Sixteen residues of gluconokinase and a three-helix minibinder

The target is gluconokinase from an unclassified Pseudoalteromonas, possibly one domain of the full protein.

Target sequence: MTKLMGIHPKLIIVMGVSGCGKSTIAQEIAQNLCMSFIDADDFHLSEAKSLMSEGVPLTDAMRVPWINKIKKYLADSHSNDHGVVLAFSGLKKHHRNMFRMLNFDICYFHLYAPFKDIHHRLDKRKNHFFCSKLLASQYAALESTINESDVTLIDANLSIAKTVETIQVKLLEGEYAVSNF

Starting binder: MSAKEIAQHLMRLVEMLQGKNPILNRAILTVLKRLLEAAKEKKKHAGGEERRQLEEAIARIKEKIKFVESLLAQ

Structure prediction before any mutation:
């Protein structure tokens, strides 16, 4: 079905570093637009989970099998016919390109704020173990999205409601304007 | 956008309205207001039948904006 020419289902990726709100935002959008929600963190392999529990940052090469597992799920699932919202870190352009190869109408929303803002937010959430080294490594790994036409940059300091509203405005303009493109 | 495309966009936005989802309805309202401004701008350069169709579309968009504003006021 989704392989027929003309119309591909929507793949909306909410991306950013840990603590930027991507899972919360993606869940709300999926609910509001009656789309499937997927959290990329649920797809980590056992070895990768072990390393992360020890505070060890994953290498880019270790992320490739993780991304391929998500891509296979997206390609195989019939529930994705109504579109999918994926919470995914998306720090490297190569990793973002891997999803662009799927038969989906893809767009990215990059939730971004400076390191100190996210670090401060994570420090206030005392129930979660997260060291500043892991956050710093994510910012160091993050490759700019500024020149990628399918990425919309969103201020991660906005409230949840305002972020969801902003993304939905862009989707509503883009979806119907894209049909006119 | 043509007058026909503006009318089709309006129809799709109206179909997405949900009376109990204020975040989605606020997003729809924002897009309706931008569609109104696009229609007004297109009308400045339009004549004949297209101008008449744009005038009709503008009136319908204004009506739906008022409707969505009333939903958000509840």
């Amino acid at each position: 079905m989704t392989k027929l020419m003309g119309i591909h289902p929507k793949l909306i990726i909410v991306m950013g570093v840990s603590g930027c709100g991507k899972s919360t935002i993606a869940q709300e959008i999926a609910q509001n637009l009656c789309m499937s929600f997927i959290d990329a963190d649920d797809f980590h392999l056992s070895e990768a989970k072990s390393l992360m529990s020890e505070g060890v940052p994953l290498t880019d090469a270790m992320r490739v099998p993780w991304i391929n597992k998500i891509k296979k799920y997206l390609a195989d699932s019939h529930s994705n016919d109504h579109g999918v919202v994926l919470a995914f870190s998306g720090l490297k352009k190569h990793h973002r390109n891997m999803f662009r190869m799927l038969n989906f109408d893809i767009c990215y929303f990059h939730l971004y704020a400076p390191f100190k803002d996210i670090h401060h937010r994570l420090d206030k959430r005392k129930n979660h173990f997260f060291c500043s080294k892991l956050l710093a490594s994510q910012y160091a790994a993050l490759e700019s999205t500024i020149n990628e036409s399918d990425v919309t940059l969103i201020d991660a300091n906005l409230s949840i409601a305002k972020t969801v509203e902003t993304i939905q405005v862009k989707l509503l303009e883009g979806e119907y304007a894209v049909s006119n493109f | 956008m043509s007058a026909k495309e503006i009318a089709q966009h309006l129809m799709r936005l109206v179909e997405m309205l949900q009376g109990k989802n204020p975040i989605l309805n606020r997003a729809i309202l924002t897009v309706l207001k931008r569609l109104l401004e696009a229609a007004k701008e297109k009308k400045k350069h339009a004549g004949g039948e297209e101008r008449r169709q744009l005038e009709e579309a503008i009136a319908r968009i204004k009506e739906k904006i008022k409707f969505v504003e009333s939903l958000l006021a509840q």

Everything below, structures and outcomes alike, is computed, taken from a model's view of the interface and not from any measurement.

Problem: The first baseline is the starting binder. The mutant I23V + A27T changes two residues on the binder's second helix. Ile23 rests on the target's Ala161, Val164 and Glu165, and Ala27 sits one helical turn along, against the target's Gln168 and Val169. Should I23V + A27T be considered a gain-of-binding variant?

Solution: No, it is predicted to lose binding, by a plain margin. Thr27 keeps both of Ala27's neighbors and adds a hydrogen bond to the target's Gln168. Val23, however, now touches only the target's Asn32, and the binder's Arg26 and Arg34 lose their contacts with Glu165 and Glu173. A likely factor is the shorter side chain at 23, which gives up nonpolar contact, though the pair alone can't prove it. The baseline is unchanged.

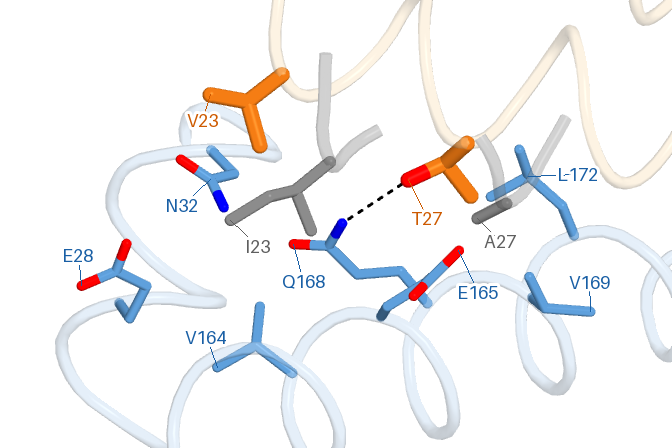
Close-up of I23V + A27T, with the old side chains in gray, the new ones in orange and target residues, including Asn32, Val164, Glu165 and Gln168, in blue. Each close-up shows one of several predicted models, with close polar atoms joined by dashes; the description keeps to bonds found in a majority of the models.

Problem: Now take one of those substitutions by itself. Consider I23V on the starting binder, where Ile23 lies against the target's Ala161, Val164 and Glu165. Does it raise, lower, or preserve binding to the target?

Solution: It lowers it, with a large predicted loss. The model doesn't settle on a dependable pose, so there are no new contacts to read. Valine is one carbon smaller than isoleucine, and the likely cost is lost nonpolar contact. This substitution alone is enough to hurt this baseline, which stays as it was.

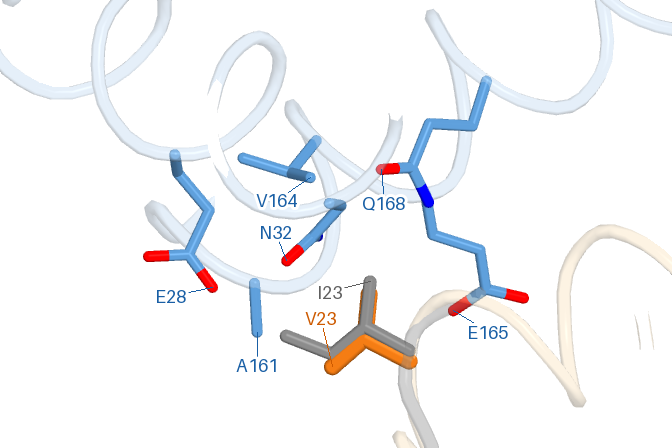
Close-up of I23V, laid onto the earlier design's pose, with the target's Ala161, Val164 and Glu165 among the residues drawn.

Problem: The mutant R12N + R34Y removes two arginines. Arg12, on the first helix, lies along the target's Tyr176. Arg34, on the second, forms a salt bridge with the target's Glu173. Label the R12N + R34Y variant as gain, loss, or neutral with respect to binding.

Solution: Loss, and a large one by prediction. Again no reliable pose emerges. Tyrosine carries no charge to pair with Glu173, so losing that salt bridge probably contributes, but the two substitutions came together and their shares can't be separated. Both arginines stay in the baseline.

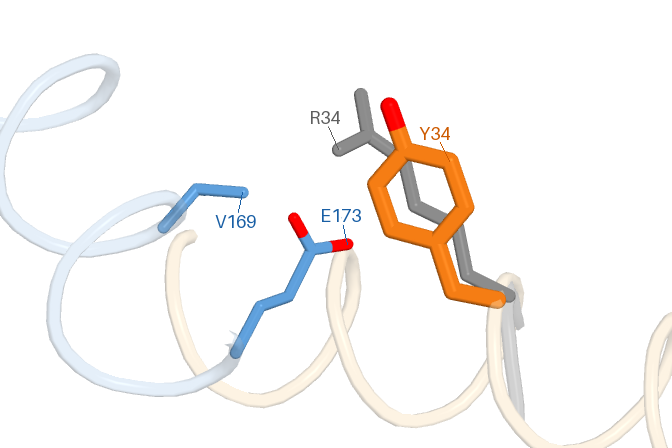
Close-up of R34Y, laid onto the earlier design's pose, with the target's Val169 and Glu173.

Problem: The mutant E5Y + R26E pairs a quiet position with a busy one. Glu5, near the start of the first helix, has no lasting contact with the target. Arg26, on the second helix, forms a salt bridge with the target's Glu165. Does the E5Y + R26E variant hold on to the target more tightly?

Solution: Seemingly not; its predicted grip loosens greatly, and the model offers no trustworthy pose. R26E would set a negative charge where a positive one had faced Glu165, so repulsion is a reasonable suspicion. E5Y can't be cleared, since it was never tried alone. The baseline keeps Glu5 and Arg26.

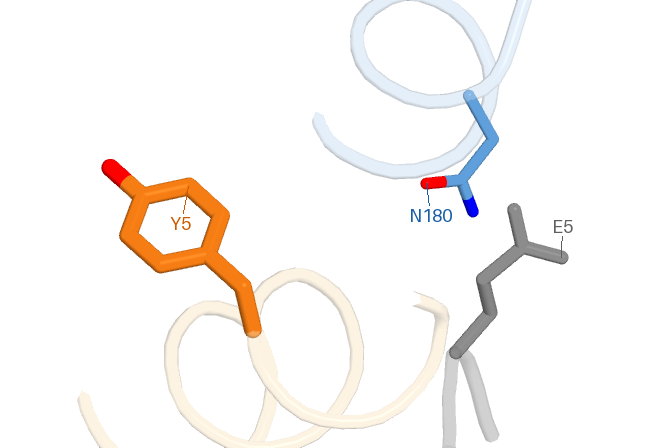
Close-up of E5Y, laid onto the earlier design's pose, with the target's Asn180.

Problem: The mutant E5W + M16W puts two tryptophans on the first helix. Glu5 still has no lasting target contact, while Met16 rests on the target's Leu172. Is this binder a worse binder after E5W + M16W than the baseline is?

Solution: Yes, it is predicted to bind far worse. No dependable pose comes out, so the contacts can't say which tryptophan matters more. Bulk is one possible problem: tryptophan is much larger than methionine and may not fit where Met16 sits. The starting binder remains the baseline.

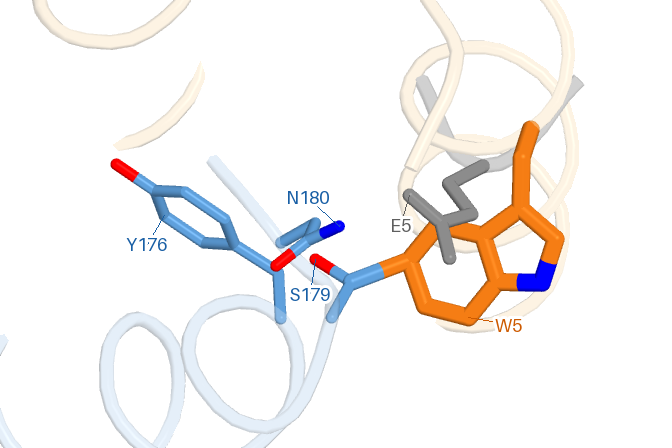
Close-up of E5W, with the target's Tyr176, Ser179 and Asn180.

Problem: Back to position 27, with a small substitution, A27S. Ala27 touches the target's Gln168 and Val169 but has no polar group in its side chain to offer them. Should A27S be considered a gain-of-binding variant?

Solution: Yes, it is predicted to gain binding, and by a large margin. Ser27 hydrogen-bonds to the target's Gln168 and to the backbone of its Glu165, while still lying against Gln168. Elsewhere, the binder's His9 and Gln18 gain hydrogen bonds to the backbone of the target's Leu172 and Asn32. The likely reason is that serine adds a hydroxyl group with almost no extra bulk. A27S is carried forward, and the baseline is now the starting binder with Ser27.

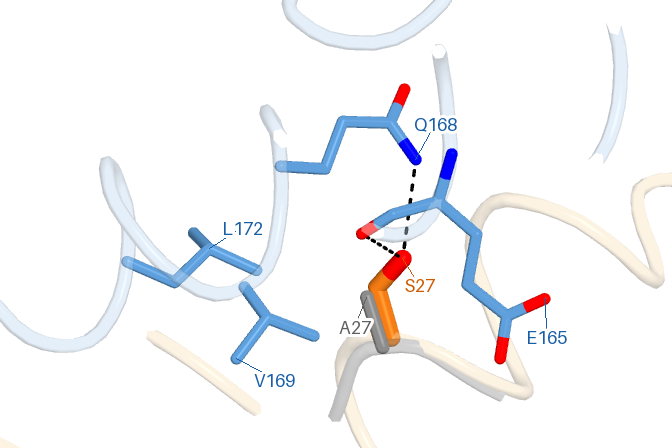
Close-up of A27S, with the target's Glu165, Gln168, Val169 and Leu172.

Problem: On this new baseline, consider L13V + K42M. Leu13, on the first helix, rests on the target's Leu172. Lys42, far along the second helix, has no lasting target contact here. Does the mutant raise, lower, or preserve binding to the target?

Solution: It lowers it, with a large predicted loss. Val13 makes only slight contact with the target's Tyr176, and Met42 still has no lasting contact. The binder's Gln18 also loses its hydrogen bond to the backbone of Asn32. Valine's shorter side chain probably reaches less of the target, though K42M may play a part. Neither substitution is kept.

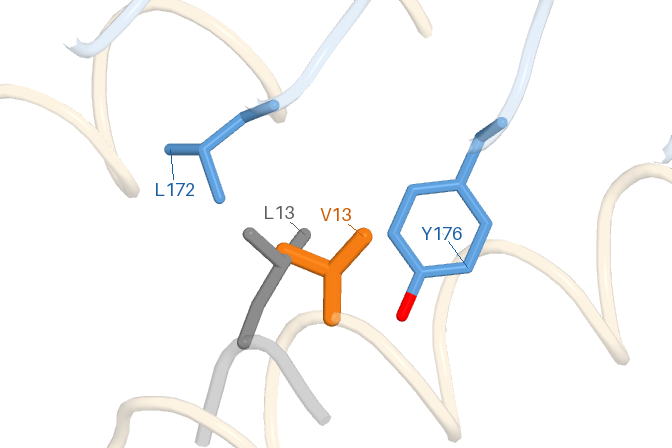
Close-up of L13V, with the target's Leu172 and Tyr176.

Problem: The mutant M1S + M16W tries tryptophan at position 16 again, with a different partner. Met1 makes only slight contact with the target's tail, from Tyr176 to Asn180, and Met16 lies against Leu172. Label the M1S + M16W variant as gain, loss, or neutral with respect to binding.

Solution: Loss, again large by prediction. Trp16 does find the target, touching Leu33 as well as Leu172, but Ser1 has no lasting contact and Gln18's hydrogen bond to the backbone of Asn32 is gone. More contact at position 16 evidently doesn't make up for the rest, and the contacts don't fully explain why. The baseline keeps Met1 and Met16.

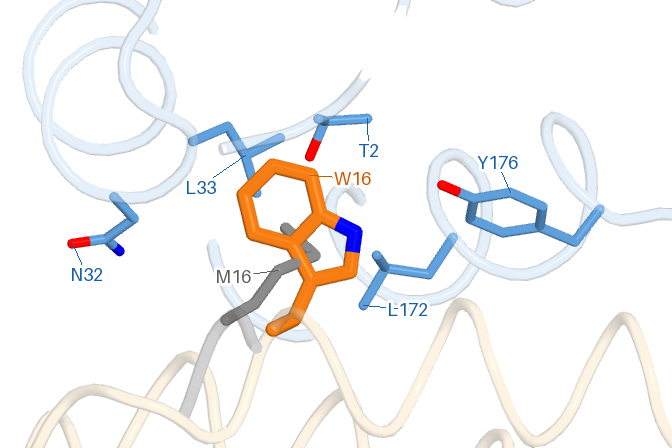
Close-up of M16W, with the target's Asn32, Leu33, Leu172 and Tyr176 among the residues drawn.

Problem: S27D exchanges the baseline's serine for another small polar residue, this one negatively charged. Ser27 hydrogen-bonds to the target's Gln168 and to the backbone of Glu165. Does the S27D variant hold on to the target more tightly?

Solution: Seemingly not; its predicted grip loosens greatly, and no reliable pose is found. The likely trouble is charge, since aspartate would sit close to the target's own negative Glu165. Being small and polar isn't enough at this position. Ser27 stays.

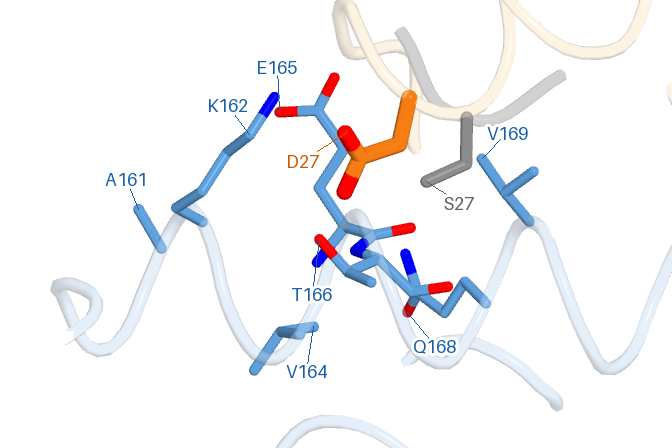
Close-up of S27D, laid onto the earlier design's pose, with the target's Glu165, Gln168 and Val169 among the residues drawn.

Problem: I23V returns, now beside Ser27. Ile23 still rests on the target's Ala161, Val164 and Glu165. Is this binder a worse binder after I23V than the baseline is?

Solution: Yes, it is predicted to bind far worse. This time there is a pose to inspect: Val23 keeps Val164 and Glu165 but loses Ala161, and Gln18 loses its hydrogen bond to the backbone of Asn32. That fits the idea that the smaller side chain covers less nonpolar surface. Ile23 stays in the baseline.

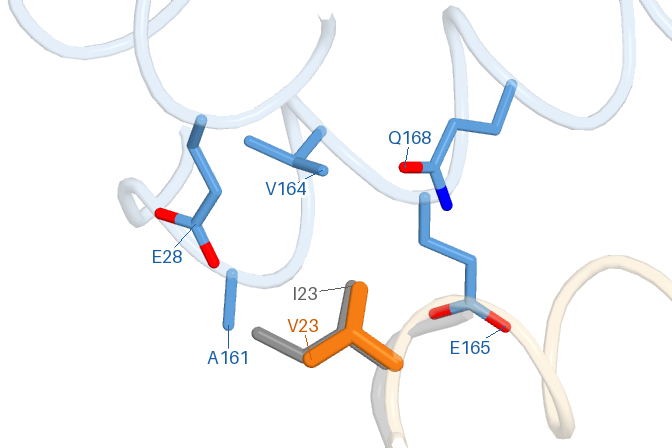
Close-up of I23V beside Ser27, with the target's Ala161, Val164, Glu165 and Gln168 among the residues drawn.

Problem: The mutant N21R + E41D touches the loop between the first two helices. Asn21 hydrogen-bonds to the target's Asn32, while Glu41, on the second helix, has no lasting target contact. Should N21R + E41D be considered a gain-of-binding variant?

Solution: No, it is predicted to lose binding, by a large margin. With no dependable pose, the new contacts are unknown. Arginine is much longer than asparagine and may not keep the bond to Asn32, but that is a guess, and E41D was changed at the same time. Both original residues stay.

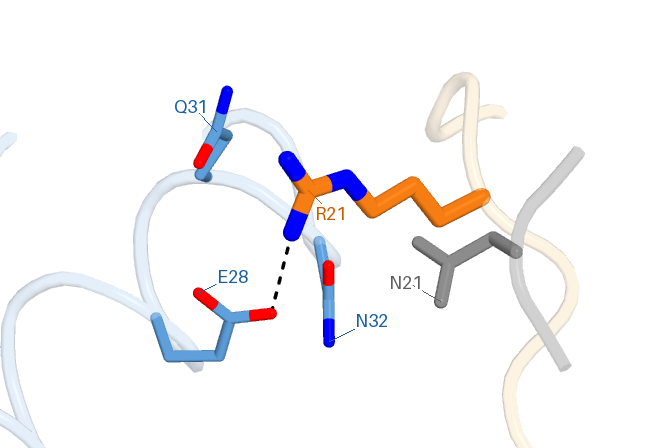
Close-up of N21R, with the target's Glu28, Gln31 and Asn32.

Problem: Consider V31A, a single trim in the middle of the second helix. Val31 lies against the target's Val169 and Glu173. Does it raise, lower, or preserve binding to the target?

Solution: It lowers it, with a large predicted loss. The whole binder shifts. Ala31 ends up against Tyr176, as does Leu13, which leaves Leu172. His9 swaps its hydrogen bond to the backbone of Leu172 for one to Tyr176, and Asn21 loses its bond to Asn32. Alanine's smaller nonpolar side chain probably anchors the helix less well. Val31 stays.

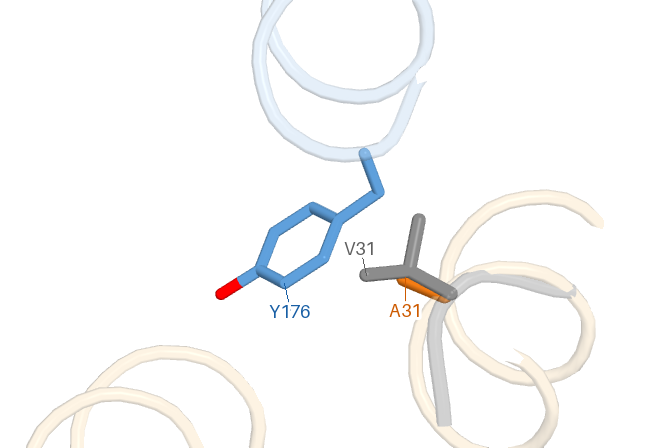
Close-up of V31A, with the old binder laid onto the new pose, and the target's Tyr176.

Problem: The mutant L13K + I23V changes both helices. Leu13 rests on the target's Leu172, and Ile23 on Ala161, Val164 and Glu165. Label the L13K + I23V variant as gain, loss, or neutral with respect to binding.

Solution: Gain, by a plain predicted margin. Lys13 lies along Leu172 and Tyr176 and forms a salt bridge with the target's Glu175. Val23 touches all three of Ile23's old neighbors. The pose shifts so that the binder's Ala3 and Ile6 reach Phe181, with Ile6 also on Tyr176, while Met16 leaves Leu172 and the hydrogen bonds from His9 and Gln18 to the target's backbone are lost. The new charge pair is a likely help. I23V alone was predicted to hurt this same baseline, so its effect seems to depend on its partner, but L13K was not tested alone. Both are carried forward, joining Ser27.

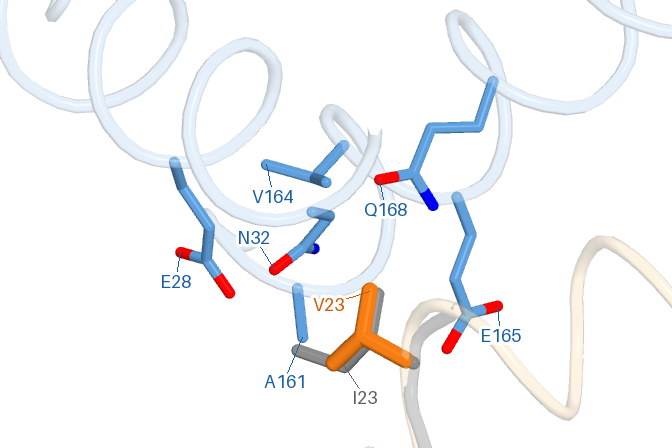
Close-up of I23V in the L13K + I23V mutant, with the target's Ala161, Val164 and Glu165 among the residues drawn.

Problem: V23D tests the new baseline at position 23, where Val23 touches the target's Ala161, Val164 and Glu165. Does the V23D variant hold on to the target more tightly?

Solution: Seemingly not; its predicted grip loosens greatly, and the pose can't be trusted. Aspartate brings a negative charge to a spot lined by two nonpolar residues and a glutamate, which is probably unfavorable on both counts. Val23 stays.

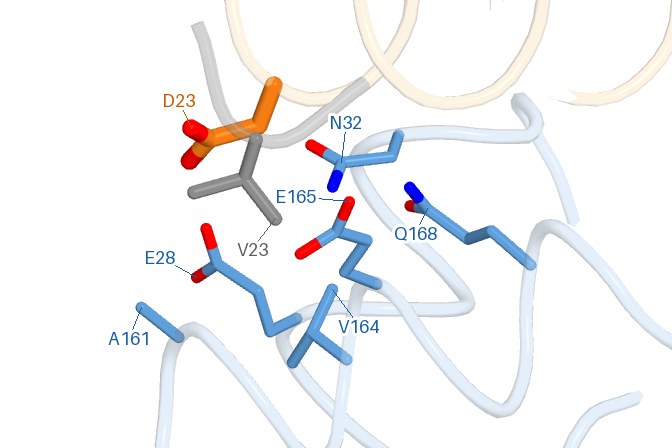
Close-up of V23D, with the target's Ala161, Val164 and Glu165 among the residues drawn.

Problem: The mutant L10F + R34S changes one residue on each of the first two helices. Leu10 rests on the target's Leu172 and Tyr176, and Arg34 forms its salt bridge with Glu173. Is this binder a worse binder after L10F + R34S than the baseline is?

Solution: Yes, it is predicted to bind far worse. Phe10 moves to the target's Met35 and Glu175, and Ser34 has no lasting contact. The pose shifts, and Ala3 and Ile6 lose Phe181 and Tyr176 respectively. The uncharged serine can't replace the salt bridge, a likely part of the loss, but L10F may matter too. The baseline keeps Leu10 and Arg34.

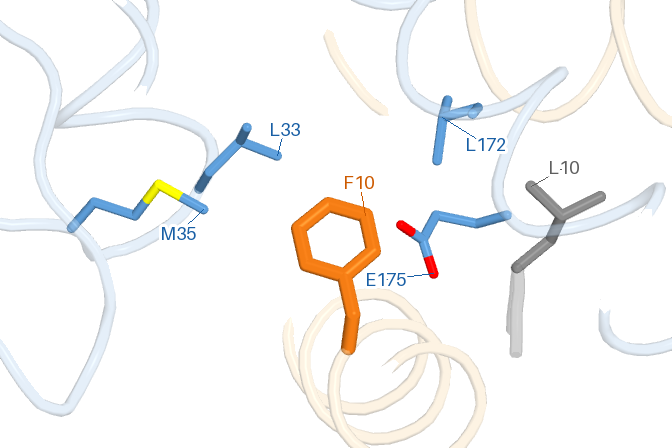
Close-up of L10F, with the old binder laid onto the new pose, and the target's Leu33, Met35, Leu172 and Glu175.

Problem: K13R swaps one positively charged residue for another. Lys13 lies along the target's Leu172 and Tyr176 and pairs with Glu175. Should K13R be considered a gain-of-binding variant?

Solution: No, binding is predicted to be neutral. Arg13 keeps the salt bridge with Glu175 and the contact with Leu172, and trades Tyr176 for Leu33. The shared positive charge probably explains why so little changes. The baseline keeps Lys13.

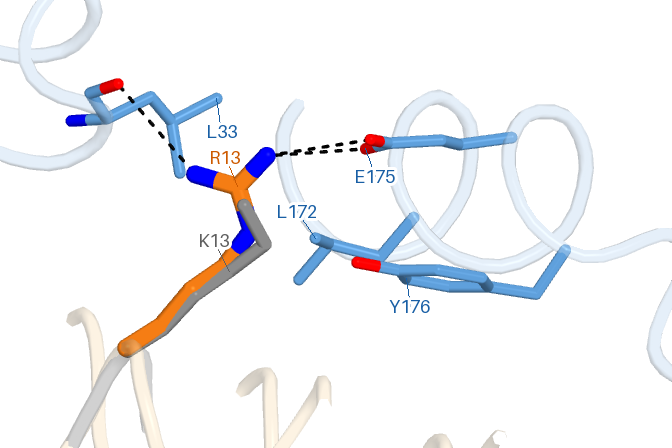
Close-up of K13R, with the target's Leu33, Leu172, Glu175 and Tyr176.

The best design overall is therefore the starting binder with L13K + I23V + A27S, predicted to bind far better than the start.

Final binder: MSAKEIAQHLMRKVEMLQGKNPVLNRSILTVLKRLLEAAKEKKKHAGGEERRQLEEAIARIKEKIKFVESLLAQ

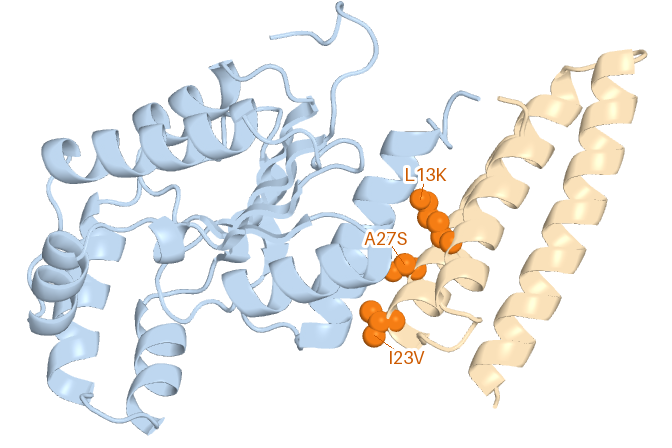
The whole final complex, with the target in pale blue, the binder in pale orange and the side chains that differ from the start as orange spheres.

What does this target want from a binder? The predictions favor two helices lying along its helix from Ala161 to Tyr176, with further contacts on the tail at Val178 and Phe181.

On the binder's second helix, position 23 needs a nonpolar side chain against Ala161 and Val164. Isoleucine or valine can serve, depending on what sits elsewhere, but aspartate is disfavored. Position 27 favors serine, small and able to hydrogen-bond, and again not aspartate. Position 31 favors valine over alanine. Arginines at 26 and 34 suit Glu165 and Glu173, and each mutant that removed one was predicted to do far worse, though always with a second substitution alongside.

On the first helix, position 13 favors a long, positively charged side chain that can reach Glu175, and lysine and arginine look equivalent there. Leu10 and Ile6 supply nonpolar contact with Tyr176, and Ile6 also reaches Phe181. Tryptophan at 16 fared badly in both mutants that carried it, and so did the changes at Leu10 and at Asn21 in the loop, but none of these was tried alone.

The broad advice is to match the target's glutamates with positive charge, keep negative charge away from Glu165, fill the nonpolar stretches without trimming them carelessly, and retest a substitution when its surroundings change.